Client: The target is a YCII-related domain-containing protein from unclassified Chloroflexota: MTDELPPGVAIETIFVVEATYGPDAAERRRPVRAEHLARIARLRDEGIVLEAGGYLDFSTALMLVRAPDADAALALFADDVYLRTGVWTELRARPLGRVVRG

The starting nanobody, numbered sequentially along its chain, is: QVQLVESGGALVQPGGSLRLSCAASGFTGPPLLYRWYRQAPGKEREWVAGMSSRGGRTSYEDSVKGRFTISRDDARNTVYLQMNSLKPEDTAVYYCNVLRREFYWGQGTQVTVSS

A model of the two together, with the target as the first chain:
């Protein structure tokens, strides 16, 4: 298979940031949830966050972000109140080739 | 290699104070987040305090707020936990937890608050 792309198709490198919810996350996030969601909304408005959400079983949250590298993607969420207070216990970032229309 | 070394744990009477240190080395850049956890006998490890590198924002678990202070010395790559007005329920192994590209844990330092 070649690296050529069909007409009208492009690949954008973005980052998937995965956060692991800690025990009792639904209860523990209550005092900080508004701050967290406001921050996510702000980053979405700035075009930095493309999508954000959590699996409804409280296993993992996913944030699809534009960043120059994995370190920058991690830095976007290292200051998040969920991470600072342990609502999220782990954080990872991986590059993703996002298929987009050219 | 990445190393986190906690120190400062001791036996202290109720009402006393201790300062824990966590010296970080081997990182390829400045850490992004510092946290302290503790684990009391027979209990799950629990979050105590956190501080982001950028902006220096801090947060504390409710039972320690006003008594514990997280701080850092960037030149020494060291994070501290100042613990005042210690209570027997603060007895635990305290762990340093640091984010750079992944989370790293120290080996822990024992704090015992007992008369």
């Amino acid at each position: 298979m070649t690296d050529e792309l069909p007409p009208g198709v492009a690949i954008e490198t973005i980052f998937v940031v995965e956060a692991t919810y800690g025990p009792d996350a639904a209860e523990r996030r209550r005092p900080v949830r508004a701050e967290h969601l406001a921050r996510i909304a702000r980053l979405r408005d700035e075009g930095i966050v493309l999508e954000a959400g959590g699996y409804l079983d409280f296993s993992t949250a996913l944030m699809l972000v534009r960043a120059p590298d994995a370190d920058a993607a991690l830095a976007l969420f290292a200051d998040d109140v969920y991470l600072r207070t342990g609502v999220w216990t782990e954080l990872r970032a991986r590059p993703l080739g996002r298929v987009v229309r050219g | 290699q990445v190393q986190l070394v906690e120190s400062g744990g001791a036996l202290v009477q109720p009402g006393g104070s201790l300062r824990l240190s966590c010296a970080a080395s081997g990182f390829t850049g400045p850490p992004l987040l510092y946290r302290w956890y503790r684990q009391a006998p027979g209990k799950e490890r629990e979050w105590v305090a956190g501080m982001s590198s950028r902006g220096g924002r801090t947060s504390y678990e409710d039972s320690v707020k006003g008594r514990f202070t997280i701080s850092r010395d960037d030149a020494r790559n060291t994070v501290y936990l100042q613990m005042n007005s210690l209570k027997p329920e603060d007895t635990a192994v305290y762990y340093c937890n640091v984010l750079r590209r992944e989370f790293y844990w120290g080996q822990g330092t024992q704090v015992t608050v007992s008369s």

Consultant: The structures here are modelled, so every effect on binding is a prediction, not a measurement.

Client: The first step gives the nanobody glutamine in place of Met51 and phenylalanine in place of Arg101. What happens?

Consultant: The pair is predicted to be severely damaging. Met51 in CDR2 only grazes the target's Arg84, while Arg101 in CDR3 forms a salt bridge with the target's Asp71. Phenylalanine cannot keep that bridge, but the variant has no reliable docking position, and either mutation could be responsible. The start remains the working design.

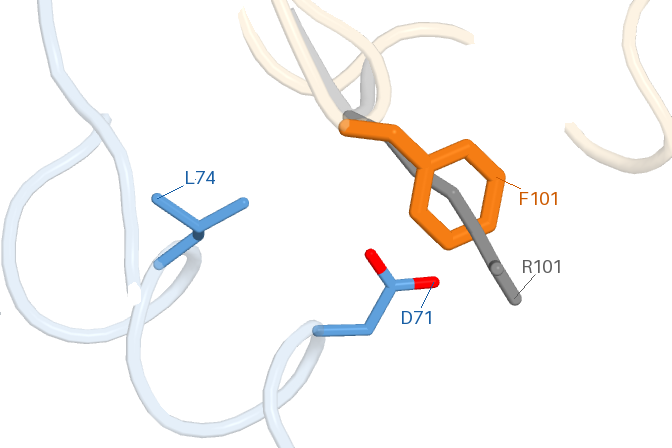
Phenylalanine in place of Arg101 near the target's Asp71 and Leu74, with the old side chain gray, the new one orange and target residues blue. Dashes in these pictures mark polar contacts in a single prediction; the text counts only contacts that most of the models share.

Client: What about tyrosine in place of Arg101, with lysine in place of Glu102?

Consultant: This is predicted to be clearly advantageous, and both mutations enter the working design. Tyr101 rests against the target's Asp71 instead of pairing charges with it, so the salt bridge appears dispensable. CDR3 position 102 has no lasting target contact before or after, and its share of the gain is unknown.

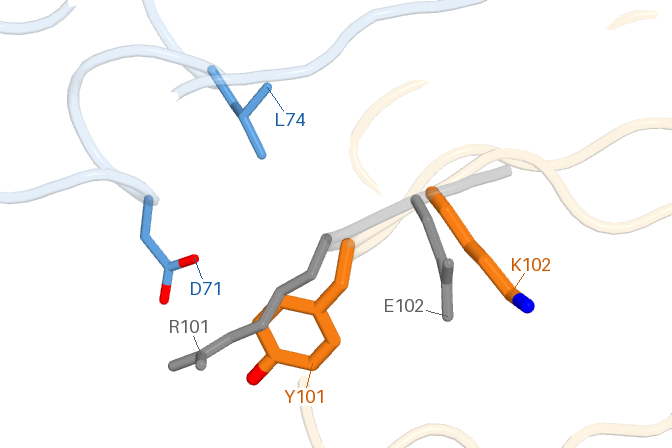
Tyrosine in place of Arg101 and lysine in place of Glu102, with the target's Asp71 and Leu74.

Client: And aspartate in place of Ser52, with lysine in place of Tyr101?

Consultant: Together they are predicted to be very damaging. Ser52 in CDR2 hydrogen-bonds to Asp79 in a target loop, where another aspartate might be repelled. Lysine also removes the ring lying against the target's Asp71. With no dependable model of the complex, the cause stays uncertain.

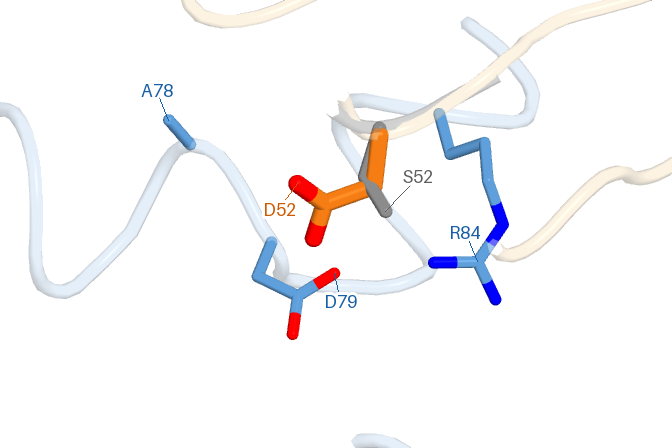
Aspartate in place of Ser52, overlaid on the earlier pose beside the target's Ala78, Asp79 and Arg84.

Client: Next come isoleucine in place of Leu33, lysine in place of Arg54 and arginine in place of Leu99.

Consultant: That combination is predicted to be highly damaging. Leu33 in CDR1 nestles against the target's Leu83 and Arg84, and Leu99 in CDR3 covers its Ala78. Changing shape and adding charge on this helical, largely nonpolar patch may spoil the fit, whereas Arg54 in CDR2 merely brushes the target's Asp79. The variant's placement is unresolved.

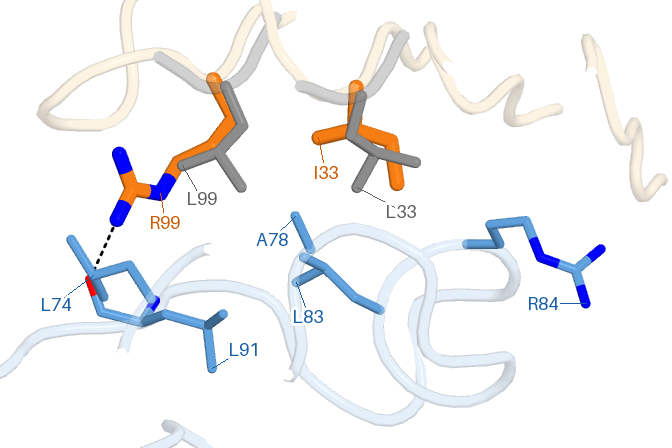
Isoleucine in place of Leu33 and arginine in place of Leu99, near the target's Ala78, Leu83 and Arg84.

Client: How does tyrosine in place of Ser52 fare, alongside glutamine in place of Phe103?

Consultant: The step is predicted to be badly damaging. Phe103 in CDR3 lies across the target's Leu83 and its strand residues Thr89 and Glu90. Glutamine offers less nonpolar surface, and tyrosine may crowd the space serine occupies by the target's Asp79. Both are inferences, since no convincing complex emerges.

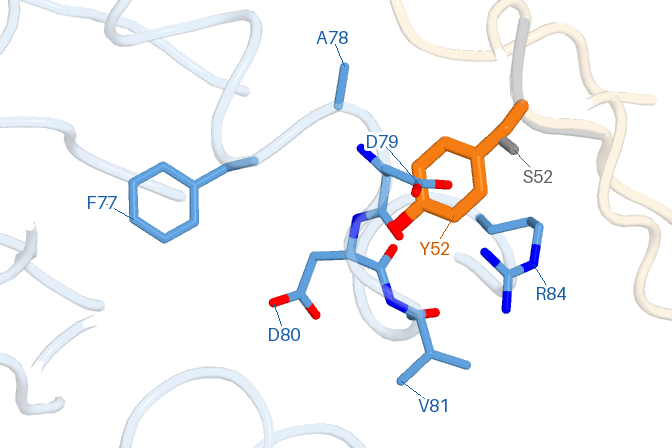
Tyrosine in place of Ser52, superimposed on the earlier pose near the target's Ala78, Asp79 and Arg84.

Client: Suppose we have tryptophan in place of Leu33 and histidine in place of Ser52?

Consultant: This too is predicted to be severely damaging. Rings replace compact side chains that sit against the target's Leu83, Arg84 and Asp79. There may be too little room, though the new contacts cannot be modelled with confidence.

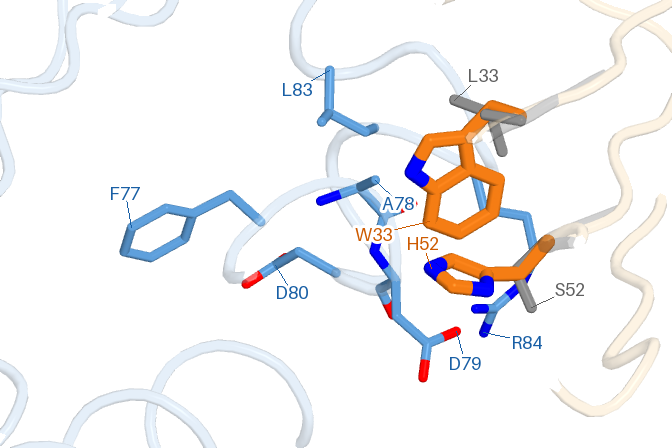
Tryptophan in place of Leu33 and histidine in place of Ser52, overlaid on the earlier pose by the target's Asp79, Leu83 and Arg84.

Client: What of phenylalanine in place of Gly29 and arginine in place of Ser53?

Consultant: They are predicted to be damaging, plainly but less drastically, and are left out. Neither position 29 in CDR1 nor 53 in CDR2 holds a target contact, before or after. Framework Trp47 gains contact with the target's Gly86, which does not explain the decline.

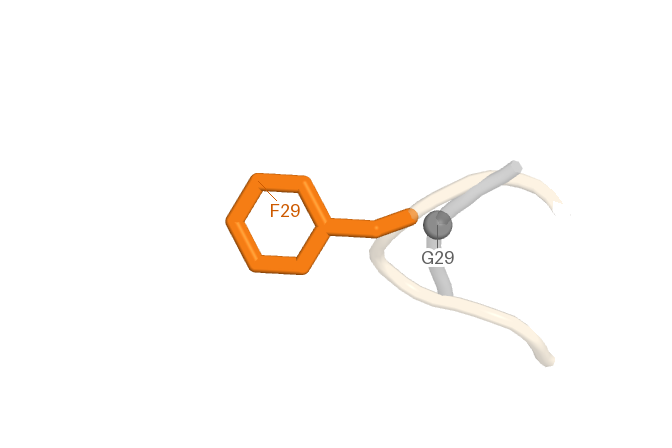
Phenylalanine in place of Gly29, with no target residue near enough to draw.

Client: Now lysine in place of Arg54, with aspartate in place of Gly55?

Consultant: This CDR2 pair is predicted to be distinctly advantageous and joins the working design. Lys54 skims the target's Asp79 as arginine did, while Asp55 brings a like charge near it, normally a drawback. Ser52 shifts its hydrogen bond from the target's Asp79 to Arg84, and Trp47 picks up the target's Gly86. The loop may settle more favorably, but neither mutation can be credited alone.

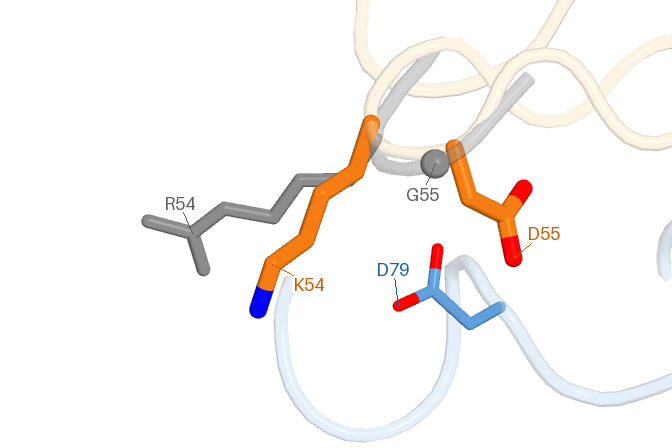
Lysine in place of Arg54 and aspartate in place of Gly55, beside the target's Asp79.

Client: How about asparagine in place of Arg57 and alanine in place of Phe103?

Consultant: These are predicted to be heavily damaging. Arg57 in CDR2 makes a salt bridge to the target's helical Glu35 and leans on its Arg84, despite their like charges. Asparagine is short and neutral, and alanine strips away the ring covering the target's Leu83. Either loss might explain why the variant finds no clear seat.

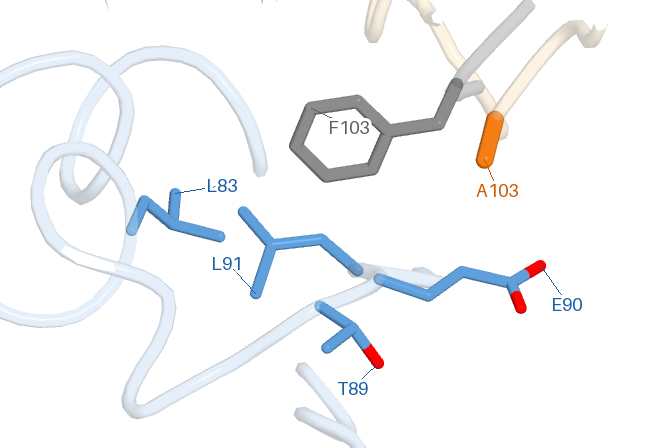
Alanine in place of Phe103, with the target's Leu83, Thr89, Glu90 and Leu91.

Client: And serine in place of Gly29, with arginine in place of Ser53?

Consultant: The pairing is predicted to be clearly advantageous, so the working design takes both. Neither position engages the target in its old or new form, leaving the gain unexplained by contacts. Comparison with the earlier phenylalanine version suggests position 29 prefers a small residue, although positions 54 and 55 have also changed since.

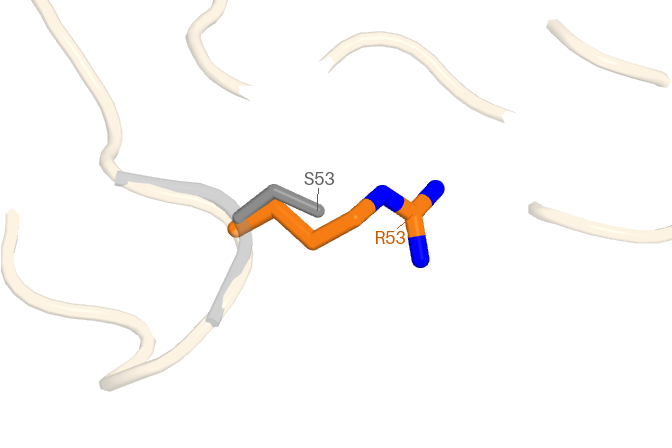
Arginine in place of Ser53, with no target residue within drawing range.

Client: What follows from valine in place of Ser52 and glycine in place of Tyr101?

Consultant: The result is predicted to be very damaging. Valine lacks the hydroxyl that Ser52 offers the target's Arg84, while Tyr101 by now only brushes the target's Asp71 and Leu74. That makes valine the likelier cause, though no trustworthy arrangement is available to check.

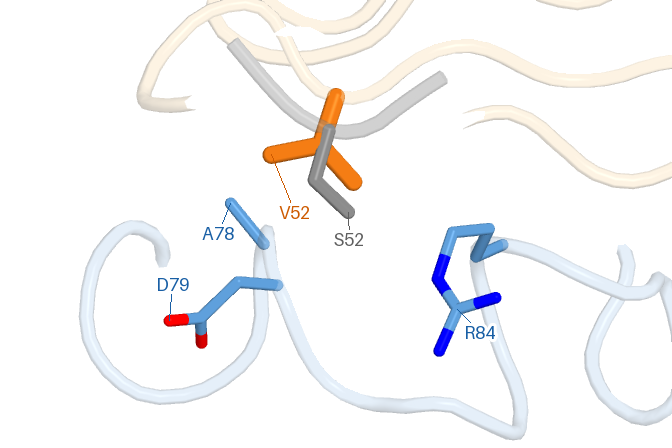
Valine in place of Ser52, near the target's Ala78, Asp79 and Arg84.

Client: Take isoleucine in place of Arg35 and asparagine in place of Ser59.

Consultant: That is predicted to be severely damaging. Arg35 in CDR1 hydrogen-bonds to the target's backbone at Leu83, Trp88 and Thr89, whereas isoleucine just grazes Leu83. In CDR2, Asn59 keeps serine's hydrogen bond to the target's Arg84, though its close contact moves from there to Thr85. The lost backbone bonds are the most plausible explanation.

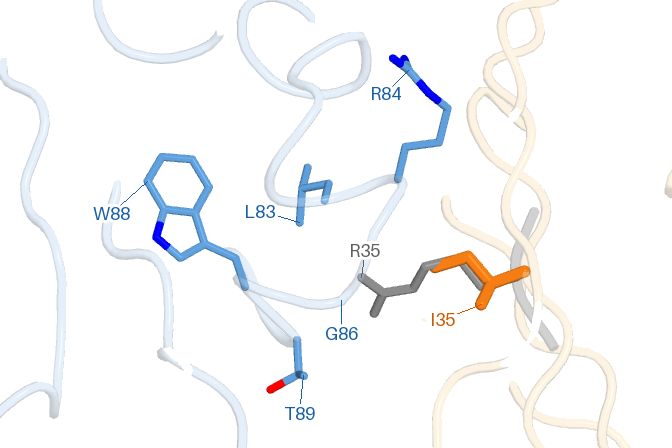
Isoleucine in place of Arg35, facing the target's Leu83, Trp88 and Thr89.

Client: What about tyrosine in place of Leu33, with leucine in place of Arg35?

Consultant: The two are predicted to be highly damaging, and their contacts cannot be established. Leucine's side chain cannot donate arginine's hydrogen bonds to the target backbone, and tyrosine may be too large for Leu33's spot against the target's Leu83 and Arg84.

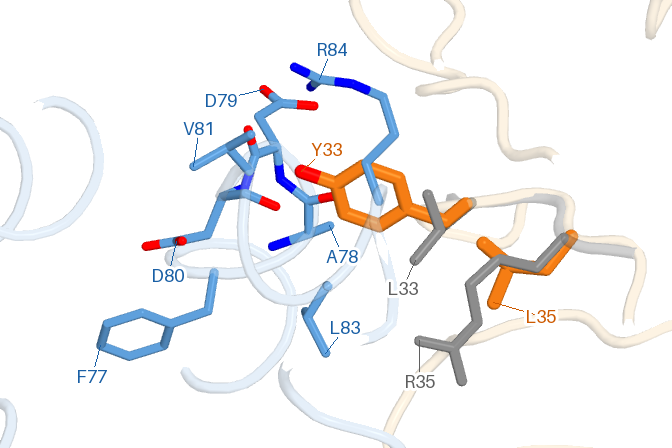
Tyrosine in place of Leu33 and leucine in place of Arg35, laid over the earlier pose near the target's Asp79, Leu83 and Arg84.

Client: And tyrosine in place of Met51, plus arginine in place of Tyr101?

Consultant: This step is predicted to be badly damaging, with no settled binding mode. Met51 hardly meets the target's Arg84, and Tyr101 is marginal at its Asp71 and Leu74, so the contacts explain little. Methionine might support the shape of CDR2, but it is never changed alone.

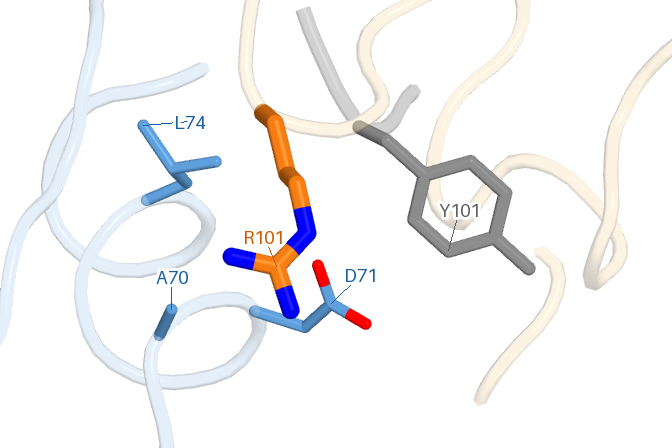
Arginine in place of Tyr101, near the target's Ala70, Asp71 and Leu74.

Client: How do tyrosine in place of Arg35 and tryptophan in place of Ser52 do?

Consultant: They are predicted to be severely damaging. Bulky rings displace both the arginine that grips the target backbone and the serine bonded to the target's Arg84. Lost hydrogen bonds and crowding are plausible, but the variant cannot be positioned reliably.

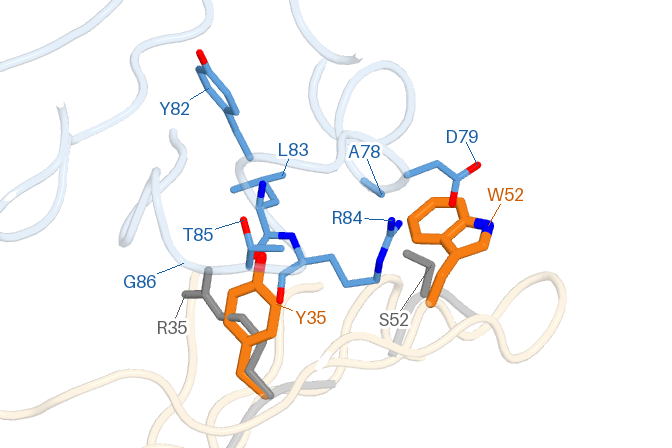
Tyrosine in place of Arg35 and tryptophan in place of Ser52, superimposed on the earlier pose by the target's Asp79, Leu83 and Arg84.

Client: Then alanine in place of Lys54, with arginine in place of Tyr101?

Consultant: The combination is predicted to be very damaging. Arg101 regains its salt bridge with the target's Asp71, and Ala54 stays in faint contact with the target's Asp79, so the contacts show no obvious loss. Perhaps the positive charge at 54 was offsetting repulsion between Asp55 and the target's Asp79.

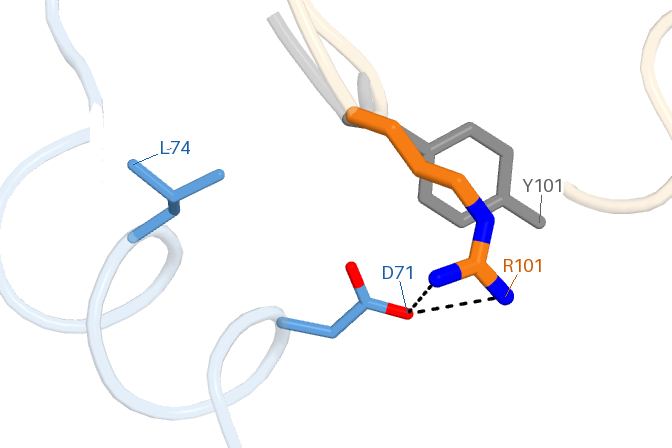
Arginine in place of Tyr101, beside the target's Asp71 and Leu74.

Client: What about lysine in place of Leu32, asparagine in place of Gly50 and aspartate in place of Ser59?

Consultant: All together, they are predicted to be heavily damaging. Leu32 in CDR1 covers the target's Ala75 and Ala78, a poor setting for a charge. In CDR2, Gly50 lies at the edge of the target's Arg84 and Ser59 hydrogen-bonds to it, so larger residues may crowd it. No credible complex shows which matters.

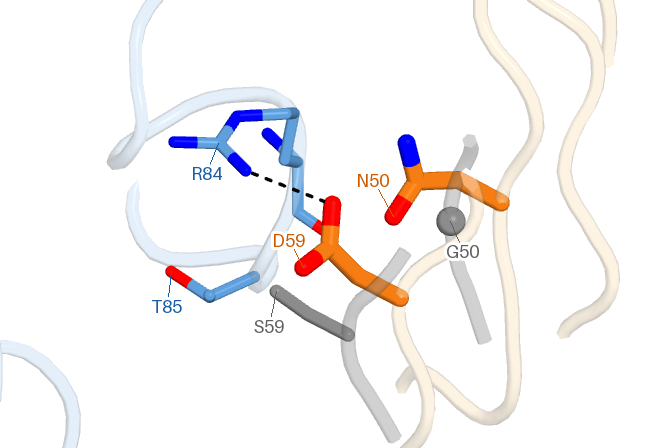
Aspartate in place of Ser59 and asparagine in place of Gly50, with the target's Arg84 and Thr85.

Client: And arginine in place of Lys54, lysine in place of Arg57 and glycine in place of Tyr101?

Consultant: This set is predicted to be clearly advantageous and becomes the working design. Where lysine only skimmed the target's Asp79, Arg54 forms a salt bridge with it and hydrogen-bonds to the backbone of the target's Ala75, despite nearing its Arg39. The earlier Arg54 lacked these bonds, so the altered surroundings probably matter. Lys57 keeps the bridge to the target's Glu35 and the contact with Arg84, with less apparent charge conflict. Gly101 is as peripheral as tyrosine was. The credit cannot be divided.

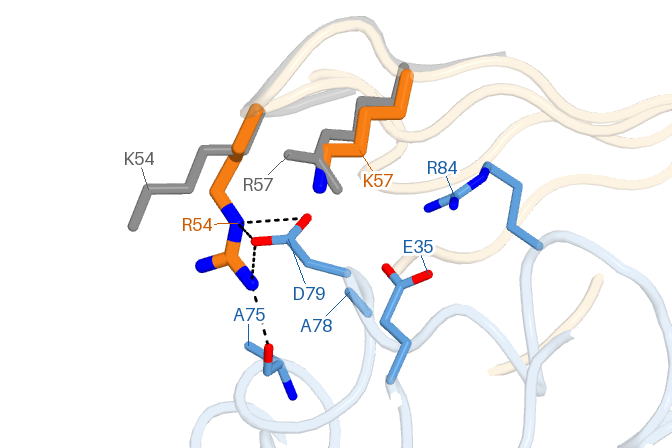
Lysine in place of Arg57 and arginine in place of Lys54, with the target's Glu35, Ala75, Asp79 and Arg84.

Client: Which design is best overall?

Consultant: That one, which is predicted to be far better than the start and has a confidently modelled interface. It carries Ser29, Arg53, Asp55, Lys57, Gly101 and Lys102, with the original Arg54 restored: QVQLVESGGALVQPGGSLRLSCAASGFTSPPLLYRWYRQAPGKEREWVAGMSRRDGKTSYEDSVKGRFTISRDDARNTVYLQMNSLKPEDTAVYYCNVLRGKFYWGQGTQVTVSS

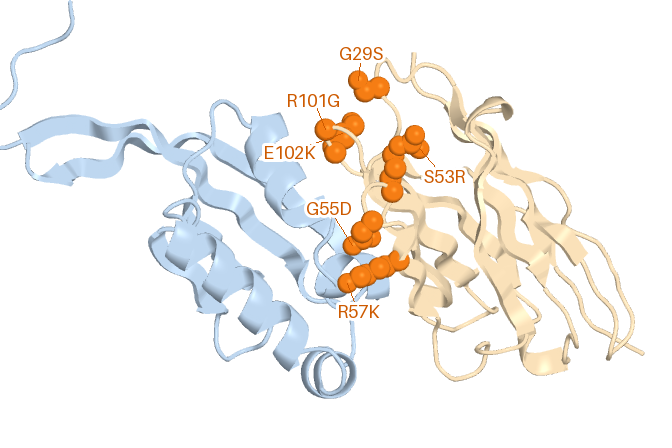
The final complex, with the target pale blue, the nanobody pale orange and side chains differing from the start as orange spheres.

Client: So what does this target want from a binder?

Consultant: The predictions favor nonpolar cover for the target's Ala75, Ala78 and Leu83, supplied by the nanobody's Leu32, Leu33, Leu99 and Phe103. They favor arginine at 35 to hydrogen-bond the target backbone, and Trp47 with small hydroxyl residues at 52 and 59 around the target's Arg84. Long, positive side chains at 54 and 57 suit the target's Asp79 and Glu35, while a salt bridge from 101 to its Asp71 is unnecessary.

They disfavor rings at 33 or 52, charges at 32 or 99, and replacing Met51, Arg35, Ser52 or Phe103. Because every step combines mutations, these are inferred patterns, not isolated effects.